Q: The target is a putative regulator of Ras-like GTPase activity (Roadblock/LC7/MglB family) from Geobacteraceae, and the binder is a nanobody.

Target: MSFKATLKELVESTTGAIGASIMGYDGIPIDDYLSDSADFDVQLLVVEYANLMKEVRQTIEVLKTGAMEELSVTTVKVKVLVRTVNDEFFLLLLLAPDGNSGKGRYLLRQEAPRISELLT

Starting nanobody: QVQLQESGGGLVQAGGSLRLSCAASGTILSLFVTGWYRQAPGKERELVASIISDRRIRYADSVKGRFTISRDNAKNTVYLQMNSLKPEDTAVYYCAVKALSPGRPRGVITYWGQGTQVTVSS

Co-folded model of the target and the binder:
């Protein structure tokens, strides 16, 4: 399966998922997939979250608590789930407010090691 | 069925250049991680260059600035331009396509070409 096919399956397997991306900390995606139901600037969101991920990683590095594994942000309009792939890339899954974040988090945990292996 | 066919290997003097080609059938290269690997006698196979996506290309440190990977989507072909060749570049060069298996749990599937010999004489 291609990156886009994998991201599409991740979105379609998670109730309420809007989109997914394999993203670098530099804000440049390897690939992404958006469902037809997206109604806001997902590209801006993904870029801003790449900047946020850089800052979170810096904080963790200062605190010396080990490598970052995941981040979750829930707002009134969206849920954002992030899972680290390696020191260069992460997975991002975007959900509607009533989306199944539990399944989304589980699927990200399953996919991230395989995507990391694909990239080495 | 995925088939990868390499060409362009041979014998060249140090400082010379070669261009490797890999024509693919049974898949569309632009949808996958595509690249070149090499294996010298007695060594493990190692990455030389890969196209991860249209905007992401990766090189081994030992070839940066000398080798260039590119892809022609219309010909479904990936290339490796090798300049300033050194005797240390002597190896069998393999074209590879990497994909995720369908279903869960997923695995990584690598499709390999047959390899082409590159020999750099001093």
């Amino acid at each position: 399966m291609s990156f886009k096919a994998t991201l599409k399956e991740l979105v379609e397997s998670t109730t309420g998922a809007i989109g997914a991306s394999i993203m670098g900390y530099d804000g440049i995606p390897i690939d992404d997939y958006l469902s037809d139901s997206a109604d806001f600037d997902v590209q801006l969101l993904v870029v801003e979250y790449a900047n946020l991920m850089k800052e979170v990683r810096q904080t963790i590095e200062v605190l010396k608590t080990g490598a970052m594994e995941e981040l979750s942000v829930t707002t009134v309009k969206v849920k954002v789930l992030v899972r680290t792939v390696n020191d260069e890339f992460f997975l991002l899954l975007l959900l509607a407010p009533d989306g199944n974040s539990g399944k989304g988090r589980y699927l990200l945990r399953q996919e991230a090691p395989r995507i990391s292996e694909l990239l080495t | 069925q995925v088939q990868l066919q390499e060409s362009g290997g041979g014998l060249v003097q140090a400082g010379g250049s070669l261009r490797l080609s890999c024509a693919a059938s049974g898949t569309i290269l632009s949808l996958f991680v595509t690249g070149w690997y090499r294996q010298a006698p007695g060594k493990e196979r190692e990455l030389v260059a890969s196209i991860i996506s249209d905007r992401r290309i990766r090189y081994a440190d030992s070839v940066k600035g000398r080798f260039t990977i590119s892809r022609d989507n219309a010909k479904n072909t990936v290339y490796l331009q090798m300049n300033s060749l050194k005797p240390e570049d002597t190896a069998v060069y393999y074209c590879a396509v990497k994909a995720l298996s369908p279903g869960r749990p997923r695995g990584v599937i690598t499709y390999w070409g047959q390899g082409t010999q590159v020999t750099v004489s001093s």

How does it sit?

A: All structures and outcomes here are computational predictions, not assay results. Numbering runs sequentially along each chain, without an antibody scheme. The binder's CDR1 meets the target's N-terminus, CDR2 covers target I28, I30 and F89, and CDR3 lies against the first and last helices.

Q: Binder R56, in CDR2, forms a salt bridge with target D26, hydrogen-bonds to I28's backbone and contacts I28 and F89. Is R56S bad news for predicted binding?

A: Yes, predicted binding suffers, and the mutant has no reliable pose. Serine is probably too short to cover this patch.

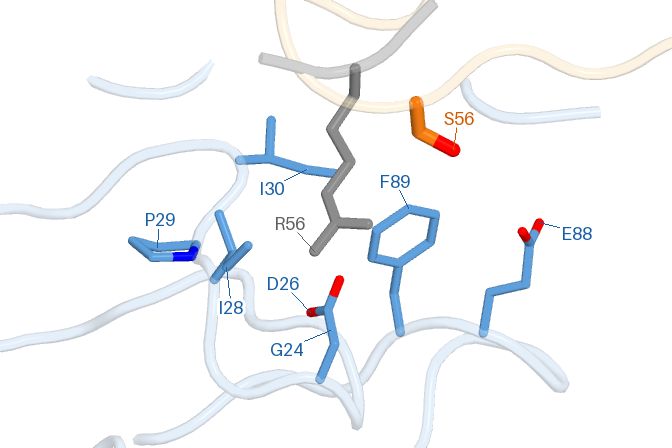
R56S near target D26, I28 and F89, with the old side chain gray, the new one orange and target residues blue. Here and below, any dashes link polar atoms that lie close in one sampled model; the description keeps to bonds found in a majority of the models.

Q: Binder R106, in CDR3, pairs with target E9 and E111 and touches R114. How does R106H compare in predicted affinity?

A: It closely matches the start, which stays. Histidine hydrogen-bonds to both glutamates and touches target M1, perhaps compensating for the salt bridges.

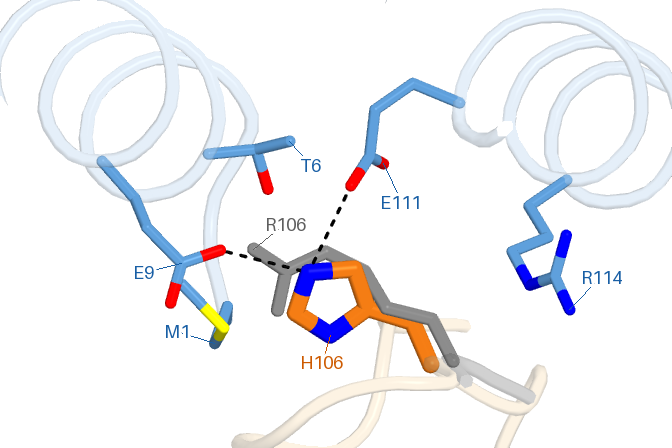
R106H near target E9, E111 and R114.

Q: R56I replaces the arginine at target D26 and I28, while V108L replaces a CDR3 valine against target E117 and L118. Is this mutant predicted to at least equal the start?

A: No, it falls far short, with no dependable pose. Either replacement could be responsible.

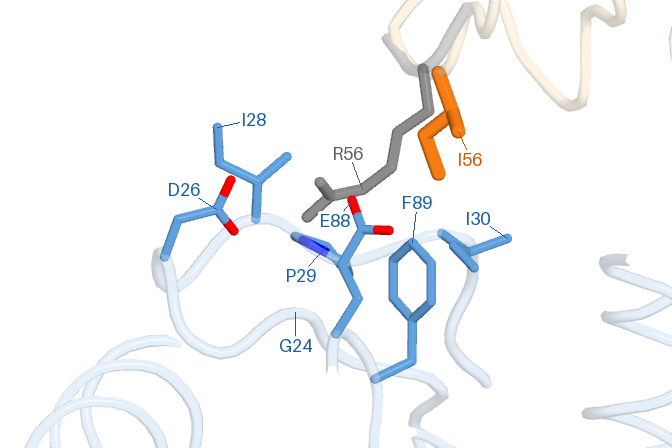
R56I overlaid on the earlier pose, near target D26, I28 and F89.

Q: Binder L100, in CDR3, contacts target T6, R114 and L118 and shares a backbone hydrogen bond with M1. Does L100F hurt predicted binding?

A: Yes, badly, and the mutant cannot be placed confidently. The ring may not fit this arrangement of the loops.

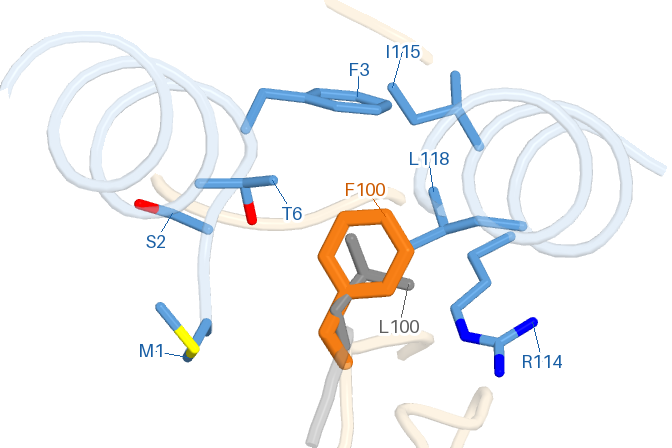
L100F near target T6, R114 and L118.

Q: How does R56F, again replacing the partner of target D26, I28 and F89, compare in predicted affinity?

A: It outperforms the start and becomes the best design so far. The ring rests against target I28, I30 and F89, and binder I52 now reaches F89 too. Broad hydrophobic coverage apparently outweighs the salt bridge.

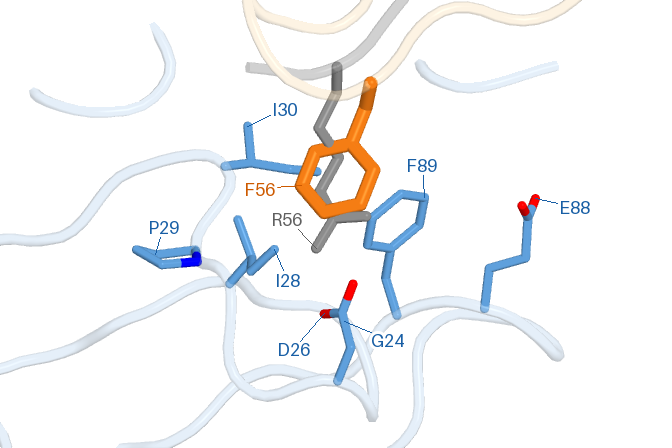
R56F near target I28, I30 and F89.

Q: In CDR1, binder L31 grazes target S2 and F3, while F32 lies against M1 and S2. Does L31D with F32G hold up to the best design so far in predicted binding?

A: Yes, it surpasses it, and both replacements are kept. D31 contacts S2, G32 only brushes F3, and a few contacts elsewhere disappear. Less bulk may suit the target's N-terminus, though neither replacement earns separate credit here.

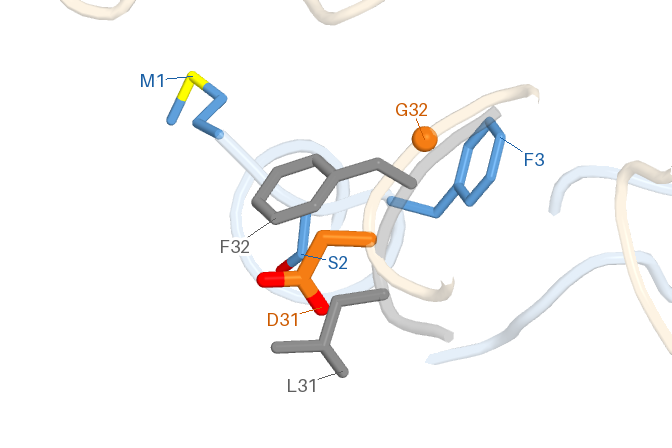
L31D and F32G near target M1, S2 and F3.

Q: Binder R55, in CDR2, touches target I28, and L100 lies against T6, R114 and L118. Is R55S with L100F bad for predicted binding?

A: No, predicted binding rises, and both are carried forward. S55 hardly reaches I28, while F100 contacts target R114, I115 and L118 and drops the M1 hydrogen bond. Since L100F alone hurt the start, its effect seems to depend on its surroundings, perhaps R55S or the trimmed CDR1.

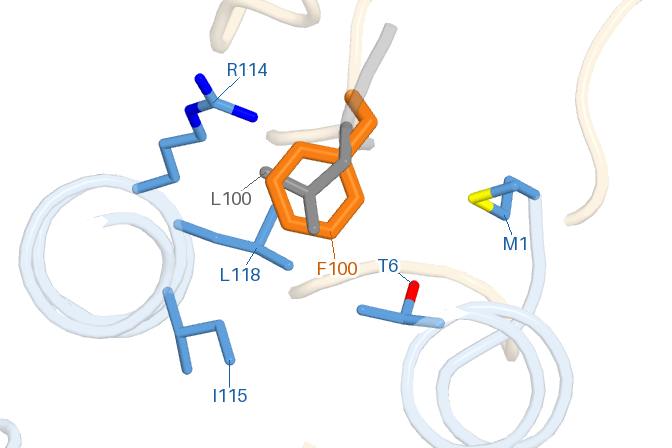
L100F near target R114, I115 and L118.

Q: Binder G32 only skims target F3 and L118. Where does G32F stand in predicted affinity?

A: Far below the best design so far. The ring regains target M1 and S2, but binder D31 loses both and V33 loses L119. Bulk here seems to displace its neighbors.

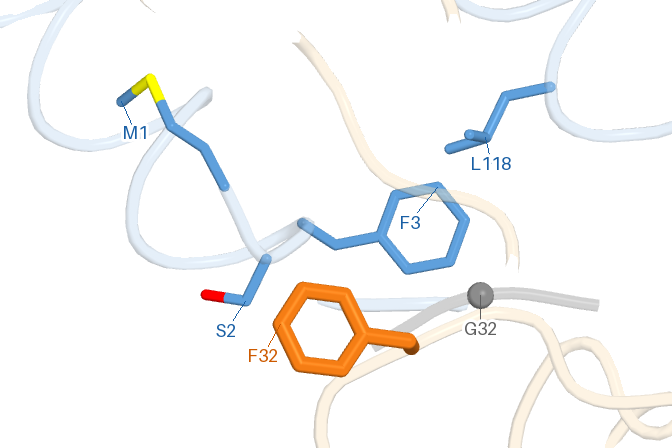
G32F near target M1, S2 and F3.

Q: Binder K98, in CDR3, leans on target L118 and hydrogen-bonds to T120's backbone. Does K98L keep predicted binding at least level?

A: No, it drops steeply, leaving no trustworthy pose. Leucine cannot donate that hydrogen bond, which probably matters.

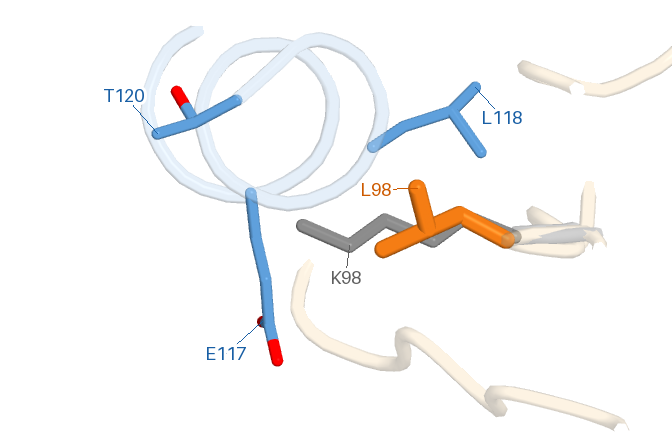
K98L overlaid on the earlier pose, near target L118 and T120.

Q: Binder D31 touches target M1 and S2, and F56 covers G24, I28, I30 and F89. Is D31I with F56Y bad news for predicted binding?

A: Yes, it suffers greatly. I31 keeps only M1, while Y56 adds hydrogen bonds to target D26 and the G24 and I28 backbones. Burying a hydroxyl may cost more than those bonds return, or D31 may be missed.

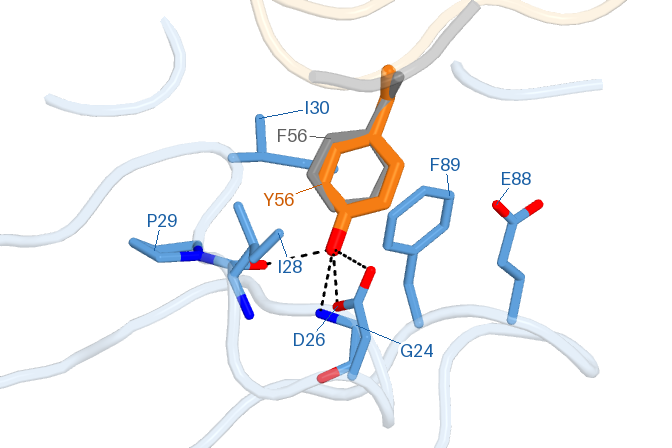
F56Y near target G24, D26 and I28.

Q: K98T replaces the lysine reaching target T120, and V108I the valine against E117 and L118. How does predicted affinity compare?

A: It falls far short, and the pose is uncertain. Threonine is probably too short to reach T120, but isoleucine's share is unknown.

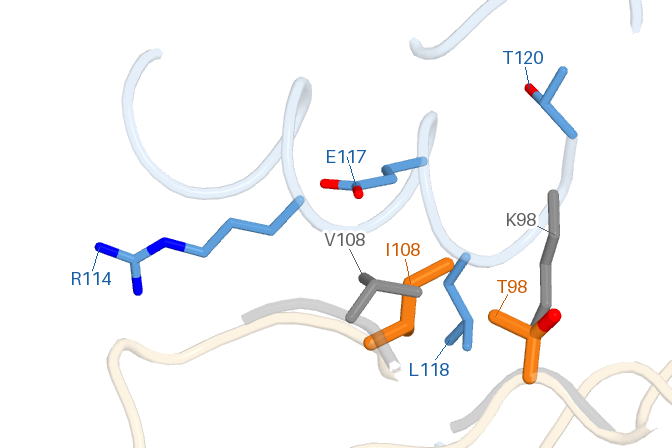
V108I and K98T overlaid on the earlier pose, near target E117, L118 and T120.

Q: G32F changes the glycine skimming target F3, and F56Y the ring over I28, I30 and F89. Is this mutant expected to match the best design so far?

A: No, it is far worse. Y56 makes the same hydrogen bonds as before, F32 touches target S2, and binder D31 loses M1. G32F is already damaging alone, so tyrosine cannot be blamed, though it offers no rescue.

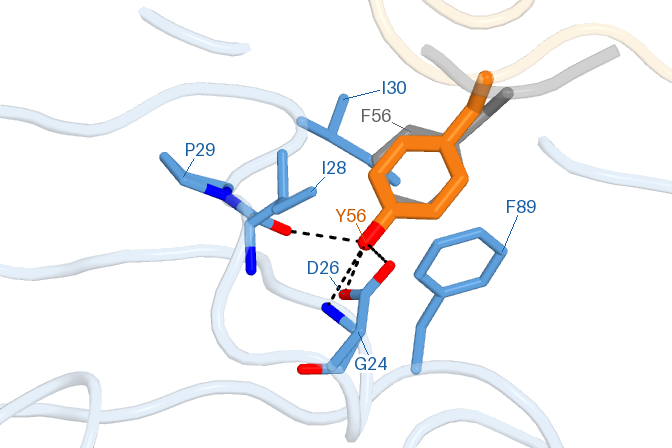
F56Y near target D26, I28 and F89.

Q: Binder R58, in CDR2, now pairs with target E88, while R106 pairs with E9 and touches M1. Does R58K with R106G harm predicted binding?

A: No, it is about neutral, and neither is kept. Lysine preserves the E88 salt bridge, while glycine merely grazes target R114. R106 looks dispensable, perhaps because binder R104 also pairs with E9.

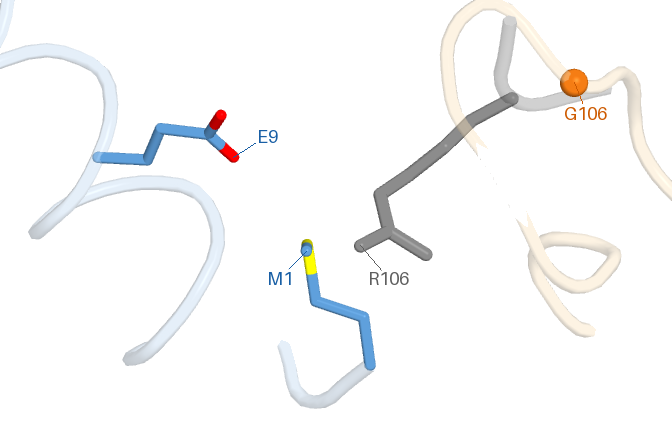
R106G near target M1 and E9.

Q: D31A removes the aspartate at target M1 and S2, and R106E reverses the charge facing E9. How does predicted affinity compare?

A: It falls well below the best design so far. Both new residues make only faint contact, and binder R104 loses its salt bridge to E9. Repulsion between E106 and the target's glutamates is plausible, though losing D31 may contribute.

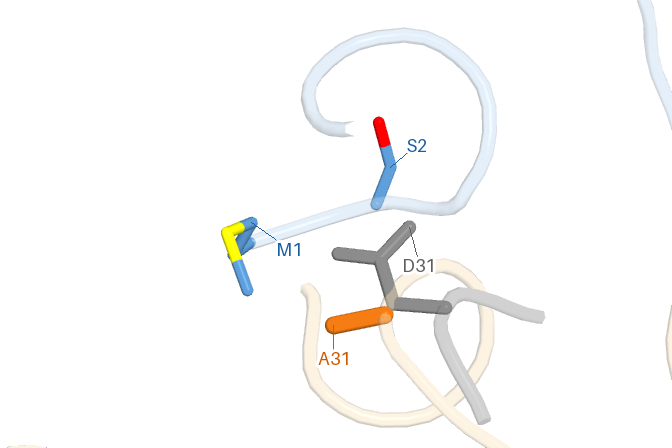
D31A near target M1 and S2.

Q: K98Y puts a ring where the lysine meets target L118 and T120. Does it clear the bar in predicted binding?

A: No, it misses by a wide margin, without a convincing pose. Like leucine, tyrosine lacks the flexible, charged tip that probably suits the target's C-terminus.

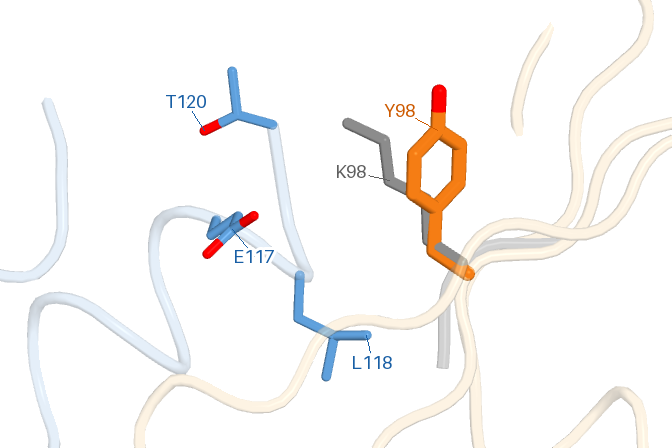
K98Y overlaid on the earlier pose, near target L118 and T120.

Q: Binder S30, in CDR1, grazes target F3, and V108 sits against E117 and L118. Is S30L with V108H bad news for predicted binding?

A: Yes, it suffers heavily, and no pose is credible. Both replacements add bulk, so either might crowd the interface.

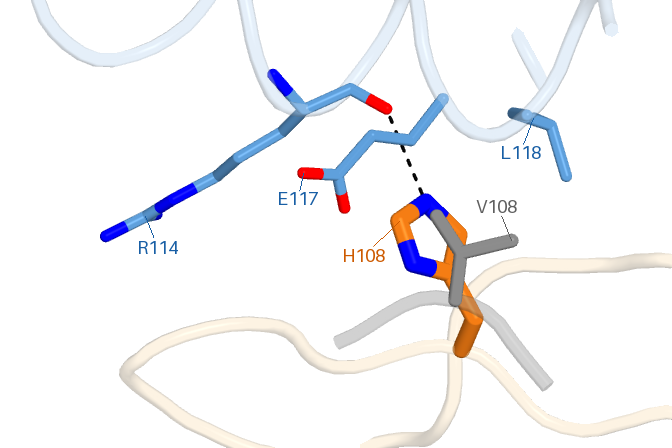
V108H near target R114, E117 and L118.

Q: Which design is best overall?

A: The one carrying L31D, F32G, R55S, R56F and L100F. Its predicted binding is far better than the start's, with moderate confidence in the interface.

Final nanobody: QVQLQESGGGLVQAGGSLRLSCAASGTILSDGVTGWYRQAPGKERELVASIISDSFIRYADSVKGRFTISRDNAKNTVYLQMNSLKPEDTAVYYCAVKAFSPGRPRGVITYWGQGTQVTVSS

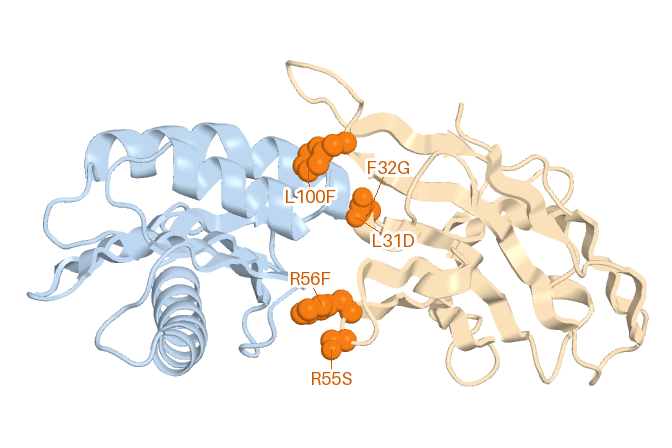
The whole final complex, target pale blue and binder pale orange, with side chains that differ from the start as orange spheres.

Q: What does this target want from a binder?

A: The predictions favor hydrophobic coverage of two patches. Binder F56 and I52 cover the one around target I28, I30 and F89, where phenylalanine beats arginine and serine. Binder F100 and V108 lie along the last helix around target L118, though F100 helps only in a mutant that also has R55S and the earlier replacements.

They also favor lysine at binder 98 to reach target T120, glycine at 32 beside D31, and positive side chains at 58 and 104 facing target E88 and E9. Binder 106 is more forgiving.

Avoid phenylalanine at 32 in this design, and leucine or tyrosine at 98. Tyrosine at 56, glutamate at 106, replacing D31 and enlarging V108 also look risky, but each appears only alongside another replacement.